User: A tryptophan on a loop stands out in this largely hydrophobic site on a DUF2141 domain-containing protein from Sphingomonas. How does a 64-residue minibinder meet it?

Target: MAGERDAAAPAAQGLMRRVGLLLAALLAVAAAPPPSGPEPGTDEGRCRPGDNSPTIEVSVEGLKDRTGVLRLELYSSDPKDFLAGDKDLLAAGKTFRRVVEAPLASGPVKLCLRAPAPGTYALALIHDRDNKRSFSIWHDGVGFAGNPPVTHGKPPPDKARITIGNGQTQTVIIMNYMRGLFTFGPVGGK

Starting binder: MSFKEIFKEALKEYLEVNGDPELFDELYDSFMDFVMNMFFGGEEELMKQAKEFKELVEKEKAKR

Computed backbone of the complex, before any changes:
């Protein structure tokens, strides 16, 4: 029993060196950040020092962990645009902006998003815990401006809005994760 | 197998692993309503979510 596993290791290790270099190169390409390149809306969403554009500073609370990335996403106040596909919105000339940042390993977590103008928007924050550029209801976190209840799913669009003026608007988003099978909520309860 | 069938079978197994198989008839409709309402994309994404739930249930089963 143990001899079969131990005996296979030396031969597999020699093959693994040659196959491992090819697999490591292929896995590095396939396992490297997919899809490649900047995500849609990130150039427009980037805050810049000295810029007169309105900005939103989000203080992020209730992170389950600090893995992966945070994706802060800005939509128009039109209910049909809320959580719609980023490529579809941009192709239609509709508002969509994104900020992508890994959370700090410790301490306060803040994100800055540059808005196109003063006005009312919908704002969502995704904690993409394995950086796959998709949302997993089982694994990932989500929060919204106004911190509406999300116990039974996404909030109504009008409950996830933020109104911003000139300058910087500050808000807090509390993250929600799957708790058991049928509820979404903050890690600490509420 | 459709995403709905995957969800259905994985929920049954999850409830069995947790010692509550009798709750399936009570919980199935509300469970399906919940996952369909939390979805952010089309049918391909629902299939992904269903497979991830199945993997989660298999992992939970292995802990027991």
């Amino acid at each position: 029993m143990a001899g079969e596993r131990d005996a296979a290791a030396p031969a597999a290790q020699g093959l693994m060196r040659r196959v491992g270099l090819l697999l490591a190169a292929l896995l590095a390409v396939a396992a490297a950040p997919p899809p490649s390149g900047p995500e849609p809306g990130t150039d427009e969403g980037r805050c810049r020092p000295g810029d007169n554009s309105p900005t939103i500073e989000v203080s992020v609370e209730g992170l389950k962990d600090r893995t992966g990335v945070l994706r802060l996403e800005l939509y128009s106040s039109d209910p049909k645009d809320f959580l719609a596909g980023d490529k579809d919105l941009l192709a239609a000339g509709k508002t969509f902006r994104r900020v992508v940042e890994a959370p700090l390993a410790s301490g306060p977590v803040k994100l800055c998003l540059r808005a196109p103008a003063p006005g009312t928007y919908a704002l969502a924050l995704i904690h993409d815990r394995d950086n796959k550029r998709s949302f997993s209801i089982w694994h990932d976190g989500v929060g919204f401006a106004g911190n509406p209840p999300v116990t039974h799913g996404k909030p109504p669009p009008d409950k996830a809005r933020i109104t911003i003026g000139n300058g910087q608007t500050q808000t807090v988003i509390i993250m929600n994760y799957m708790r058991g099978l049928f509820t979404f909520g903050p890690v600490g309860g509420k | 197998m459709s995403f709905k069938e995957i969800f259905k079978e994985a929920l049954k197994e999850y409830l069995e692993v947790n010692g509550d198989p009798e709750l399936f008839d009570e919980l199935y409709d509300s469970f399906m309503d919940f996952v369909m309402n939390m979805f952010f994309g089309g049918e391909e994404e629902l299939m992904k979510q269903a497979k991830e739930f199945k993997e989660l249930v298999e992992k939970e089963k292995a802990k027991r």

Advisor: Every structure and binding effect here comes from computation, not measurement. The tryptophan is the target's W138, and the binder meets it with F7 on helix 1, F31 and V35 on helix 2, and Q49 and F53 on helix 3. The target also offers I137, L181, F182, F184 and a loop carrying H152, G153 and K154. In what follows, residues numbered above 64 are the target's and the rest are the binder's.

User: The first trial makes F40→W, E45→N, Q49→D and E52→F. Loop residue F40 lies against the target's L83 and F135, and E45 grazes F135. Q49 hydrogen-bonds to W138 and the backbone of F135 and I137, and E52 to S136. What happens?

Advisor: The set is predicted to diminish binding, and the starting design remains the running best. The variant cannot be placed reliably, so lost hydrogen bonds are only a possible cause.

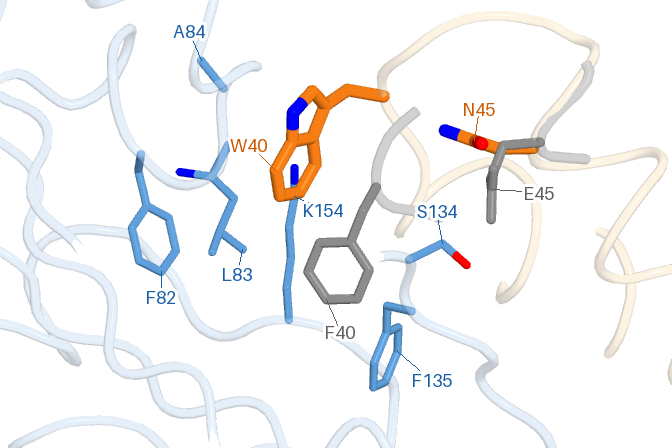
F40→W and E45→N are overlaid on the earlier pose near the target's L83 and F135, with old side chains gray, new ones orange and target residues blue. Here and below, any dashes link polar atoms that lie close in one sampled model; some don't hold up in repeat predictions, and the text doesn't count them.

User: What about L27→F, N37→Q, Q49→I and L56→F? L27 touches F182, N37 bonds to the H152 backbone, Q49 holds the W138 loop, and L56 brushes W138.

Advisor: The modelled interface deteriorates, leaving no trustworthy contacts to inspect. Isoleucine cannot make glutamine's side-chain hydrogen bonds, though any of these mutations could contribute.

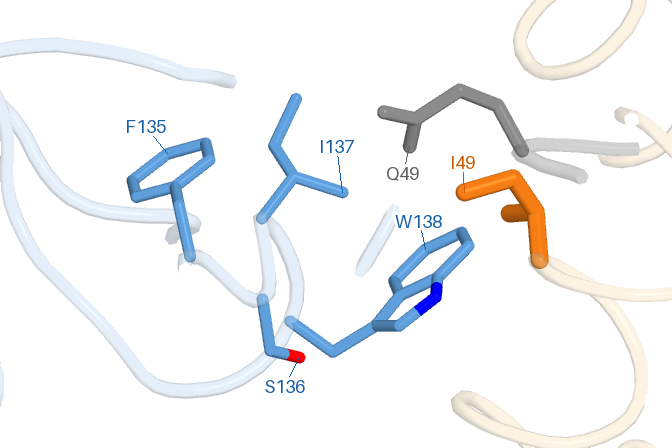
Q49→I is shown beside the target's F135, S136, I137 and W138.

User: And F34→V alone? On helix 2, F34 rests against H152, M178, F182 and F184.

Advisor: It is predicted to be damaging. The binder's position becomes uncertain, but valine is probably too short to span the patch the ring covers.

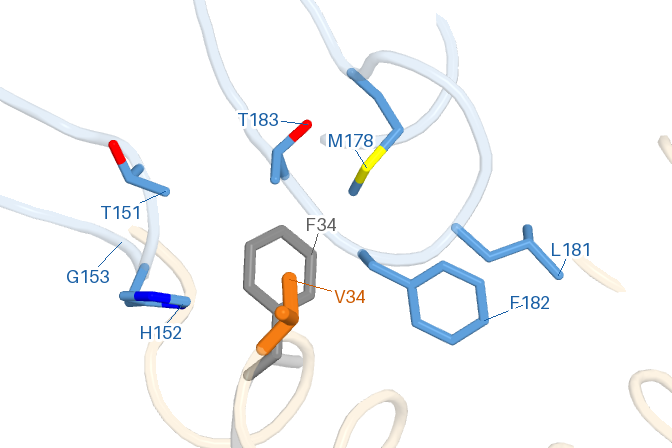
F34→V appears with the target's H152, M178 and F182.

User: Suppose Y14→F, F31→V, F34→A and F53→R come together. Y14 contacts L181, F31 contacts W138 and F182, F34 covers that same patch, and F53 meets W138 and L181.

Advisor: The modelled interface deteriorates sharply, with no dependable placement. Removing several rings and putting a charge beside hydrophobic residues is a plausible cause, although their shares cannot be separated.

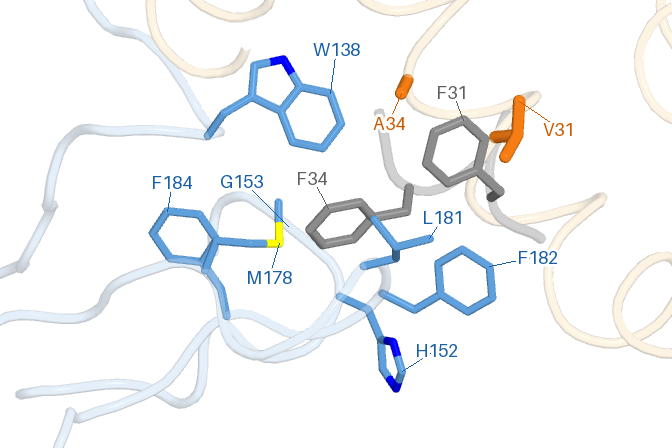
F34→A and F31→V are overlaid on the earlier pose near the target's W138, F182 and F184.

User: How do L11→F, S30→E, F40→G and Q49→N fare? L11 skims L181 and F182, S30 skims F182, F40 touches L83 and F135, and Q49 bonds to the W138 loop.

Advisor: They are predicted to be tolerated, with about the same result, and are not carried forward. F11 settles against L181 and F182, E30 against F182, and F39 against I137. G40 has no lasting contact, while N49 keeps the bonds to I137 and W138 but loses F135. Gains and losses may cancel.

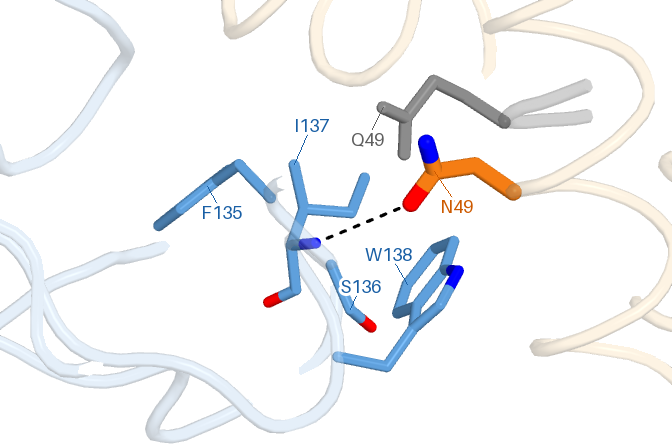
Q49→N is shown with the target's F135, I137 and W138.

User: What does N37→W do, where asparagine bonds to the H152 backbone?

Advisor: It is predicted to diminish binding greatly. No clear pose emerges, but a bulky ring may both forfeit that bond and crowd the target's loop.

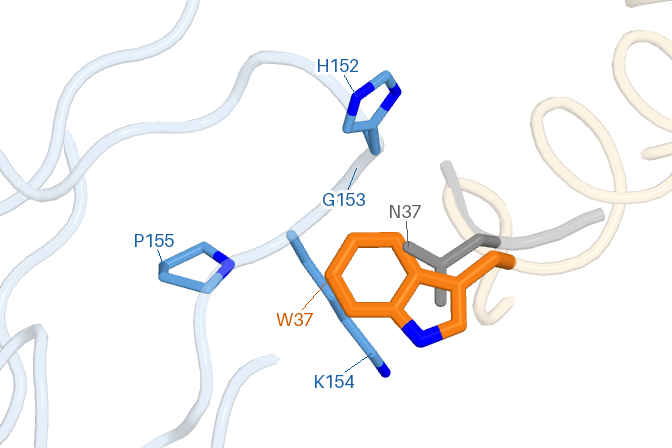
N37→W is overlaid on the earlier pose beside the target's H152, G153 and K154.

User: Consider F34→H, M36→E, E45→L and F53→Y. F34 covers the patch around F184, M36 has no stable contact, E45 grazes F135, and F53 meets W138 and L181.

Advisor: This combination is predicted to be damaging, and its contacts are unresolved. A more polar ring at 34 might suit the patch poorly, but the trial does not isolate it.

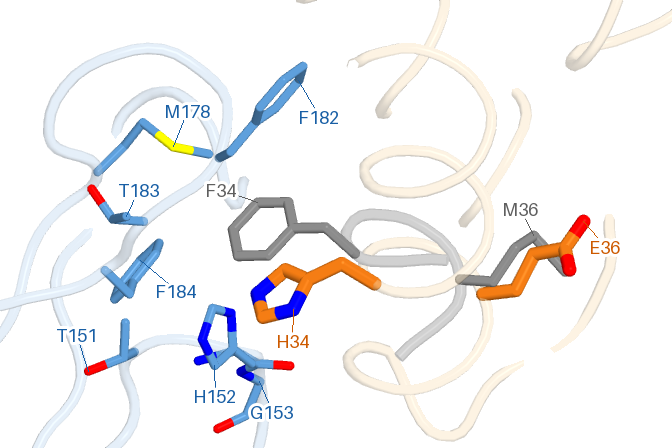
F34→H and M36→E are overlaid on the earlier pose near the target's H152, M178 and F184.

User: What of F7→W, F40→V, E52→P and L56→F? F7 leans on W138, F40 on L83 and F135, E52 bonds to S136, and L56 brushes W138.

Advisor: The modelled interface deteriorates badly, and the binder has no convincing position. Proline may disrupt helix 3, and larger rings could crowd W138.

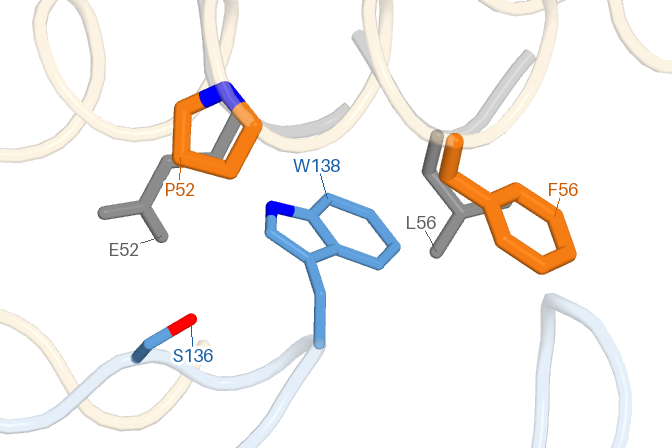
E52→P and L56→F are overlaid on the earlier pose by the target's S136 and W138.

User: And E52→Y by itself, replacing that partner of S136?

Advisor: It is predicted to diminish binding. Without a reliable structure, I can only infer that tyrosine fails to replace glutamate's hydrogen bond.

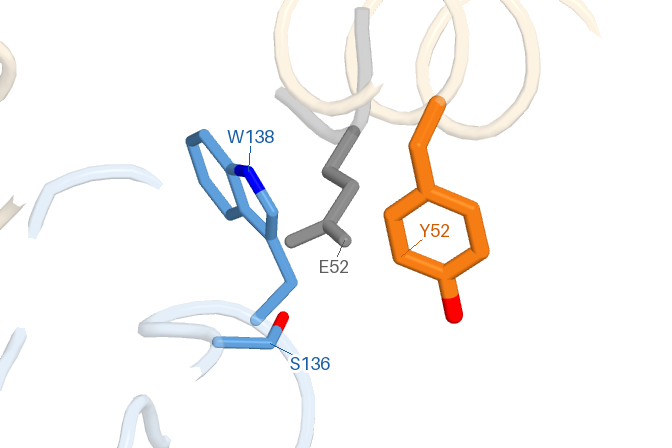
E52→Y appears beside the target's S136 and W138.

User: What follows from Y14→A, where the helix 1 tyrosine lies against L181?

Advisor: The modelled interface improves, and this becomes the running best. A14 still touches L181, while L15 and N18 reach F182 and F39 reaches I137. L27 and F34 leave F182, and V35 loosens from W138. Removing bulk probably lets helix 1 settle closer.

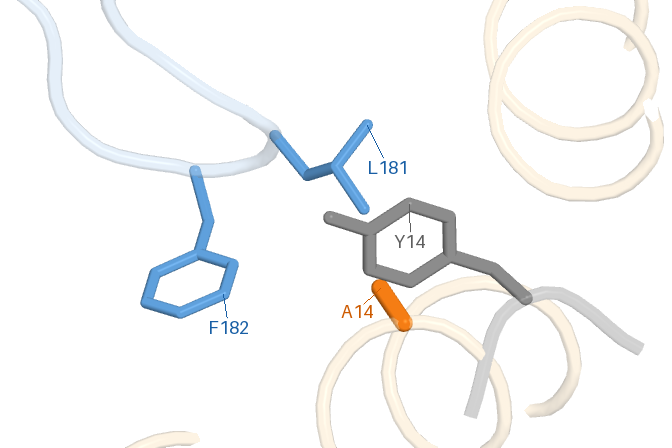
Y14→A is shown with the target's L181 and F182.

User: On that design, how about K8→R, V35→I, M38→W and F53→Y? K8 has no lasting contact, V35 grazes W138, M38 touches F135, I137, G153 and F184, and F53 meets W138 and L181.

Advisor: Together they are predicted to boost binding, and all are carried forward. W38 keeps methionine's partners and adds V142 and K154, I35 presses against W138, and Y53 adds a hydrogen bond to the L181 backbone. R8 remains unengaged. Elsewhere, L27 regains F182 and L56 engages W138, while F31 leaves W138 and F40 draws away from L83 and K154. Fuller packing and the new bond are plausible reasons, with the credit belonging to the set.

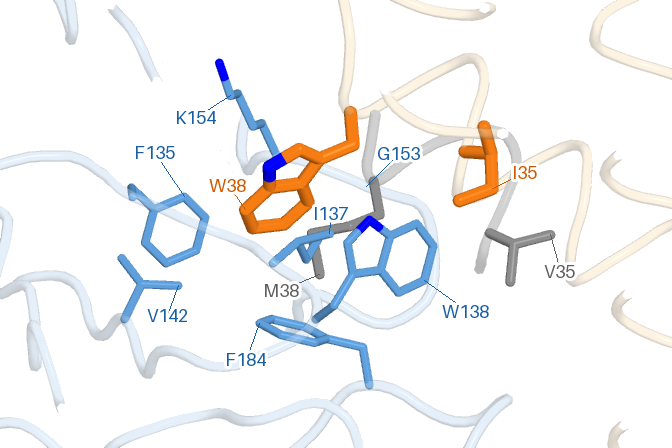
M38→W and V35→I are shown among the target's I137, W138, V142, K154 and F184.

User: What about L15→Q and Y53→T? L15 contacts F182, while Y53 touches W138 and L181 and makes that backbone bond.

Advisor: The pair is predicted to be severely damaging, with no settled pose. Both mutations reduce hydrophobic surface, and threonine is probably too short to reach tyrosine's partners.

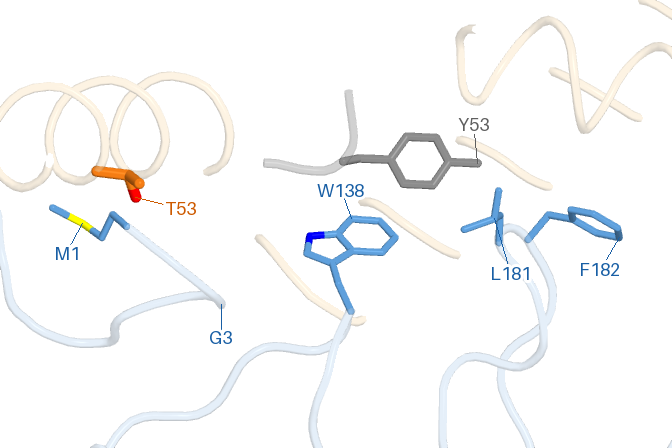
Y53→T is overlaid on the earlier pose near the target's W138, L181 and F182.

User: And F34→K? The ring now rests on I137, G153 and F184.

Advisor: It is predicted to diminish binding steeply. K34 lies against H152 instead, and the binder shifts. A14 gains F182, F31 gains W138 and W38 gains F144, while L27 and F31 lose F182. A charged side chain seems a poor substitute on this hydrophobic patch.

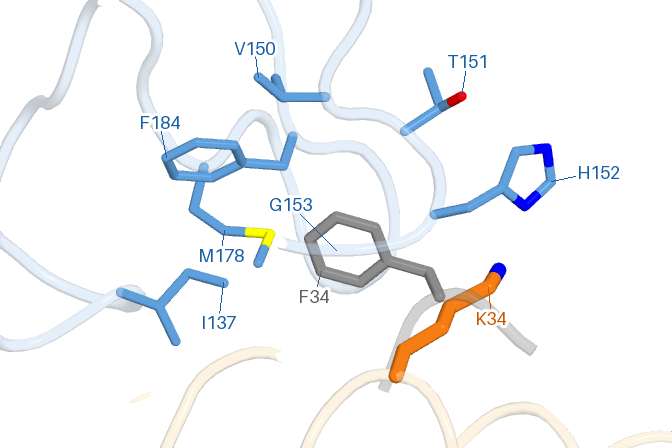
F34→K appears with the target's I137, H152, G153 and F184.

User: How does E60→V fare, where the helix 3 glutamate lies alongside L181?

Advisor: The modelled interface deteriorates greatly. V60 only grazes L181, the binder moves, and F40 meets K154. Valine's shorter reach or weaker preference for helices may matter, but the contacts hardly explain so large an effect.

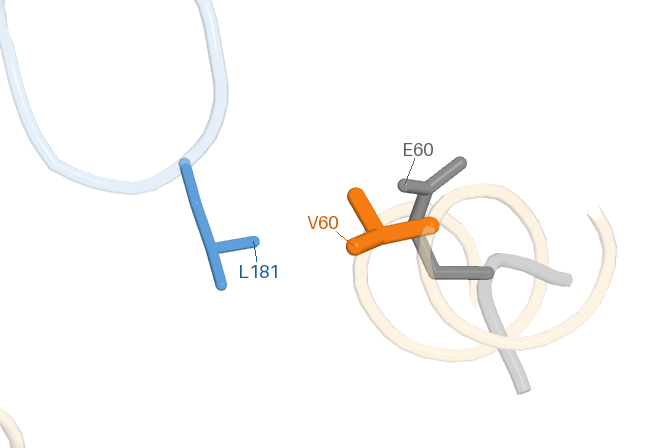
E60→V is shown by the target's L181, with the old binder overlaid on the new pose.

User: What about L11→F with F40→D? L11 now contacts F182, and F40 skims K154.

Advisor: The pair is predicted to be advantageous and joins the running best. F11 stays on F182, D40 forms a salt bridge with K154, and L27 loses F182. Charge pairing and ring-to-ring packing could each help, but neither is tested alone.

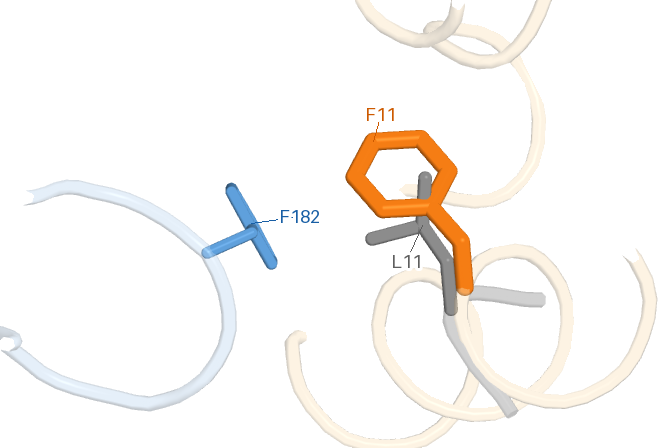
L11→F is shown beside the target's F182.

User: What does F34→K do in this background, with the ring still on I137, G153 and F184?

Advisor: It is predicted to be damaging. K34 again moves to H152, with the same gains at A14, F31 and W38. V17 loses L181, and N18 and F31 lose F182. The new contacts apparently cannot make up for the ring.

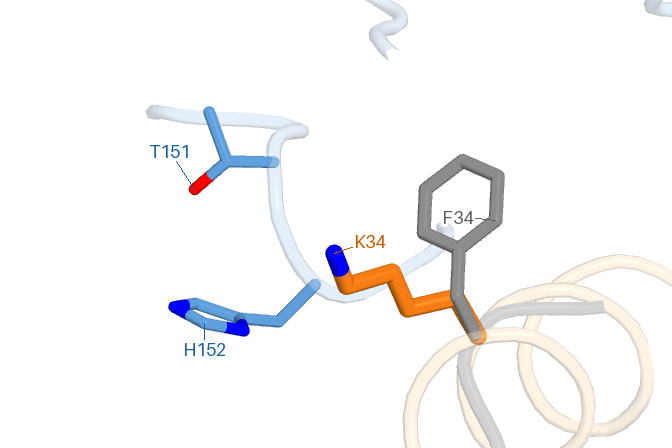
F34→K is shown near the target's T151 and H152, with the old binder overlaid on the new pose.

User: And F34→K with E60→A, replacing both that ring and the glutamate against L181?

Advisor: The modelled interface deteriorates relative to the running best. A60 still touches L181, and the other changes match those of F34→K alone, suggesting that the lysine is the main cause.

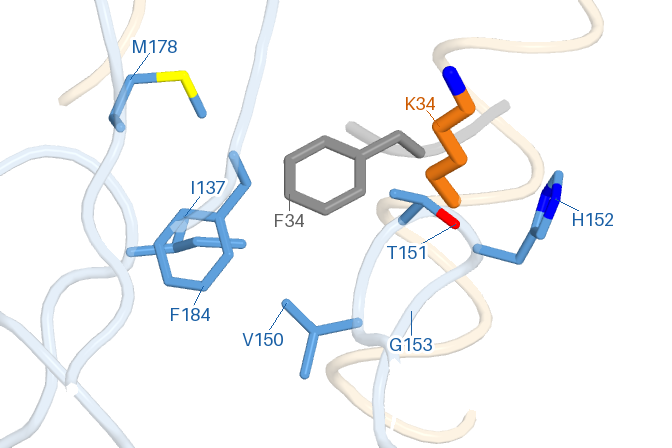
F34→K appears among the target's I137, H152 and F184.

User: What happens with Y53→F and E60→A? Y53 lies against W138 and bonds to the L181 backbone, while E60 touches L181.

Advisor: They are predicted to diminish binding sharply. F53 touches W138 and L181 but lacks the bond, A60 has no stable contact, and the binder shifts. The hydroxyl may help position helix 3, though its loss cannot be separated from E60→A.

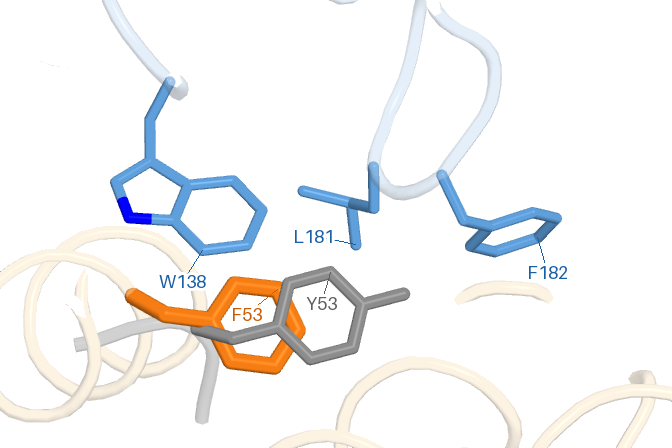
Y53→F is shown with the target's W138, L181 and F182.

User: Which design is best overall?

Advisor: The one carrying K8→R, L11→F, Y14→A, V35→I, M38→W, F40→D and F53→Y. Its modelled interface improves greatly on the start and is predicted with confidence.

Final binder: MSFKEIFREAFKEALEVNGDPELFDELYDSFMDFIMNWFDGGEEELMKQAKEYKELVEKEKAKR

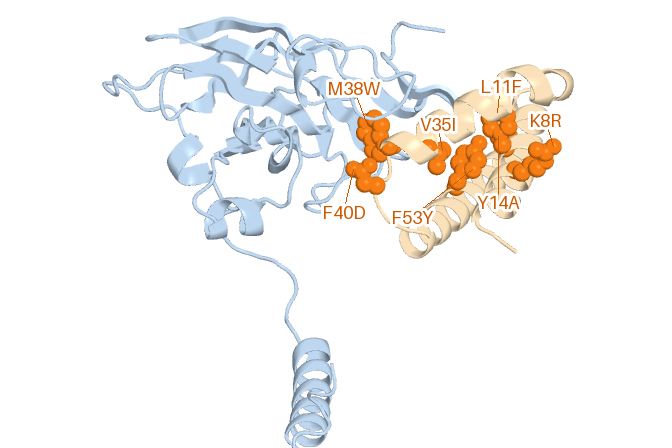
The whole final complex is shown with the target pale blue, the binder pale orange and side chains that differ from the start as orange spheres.

User: What does this target want from a binder?

Advisor: The predictions favor broad hydrophobic coverage with well-placed polar anchors. The binder's F7, I35, Y53 and L56 surround the target's W138, while aromatic F34 and W38 cover I137, G153 and F184. F11, L15, N18 and F31 meet F182. L181 is suited by a small residue at 14, alongside V17, L56, V57 and E60.

The modelled anchors are hydrogen bonds from N37 to the H152 backbone, Q49 to W138 and Y53 to the L181 backbone, plus an acid at 40 facing K154. Several of these choices arrive in groups, so their individual value is uncertain.

The predictions disfavor a small or charged residue at 34, tryptophan at 37, tyrosine at 52 and valine at 60. Combined mutations also caution against proline in helix 3, or giving up L15 and Y53 once they are engaged.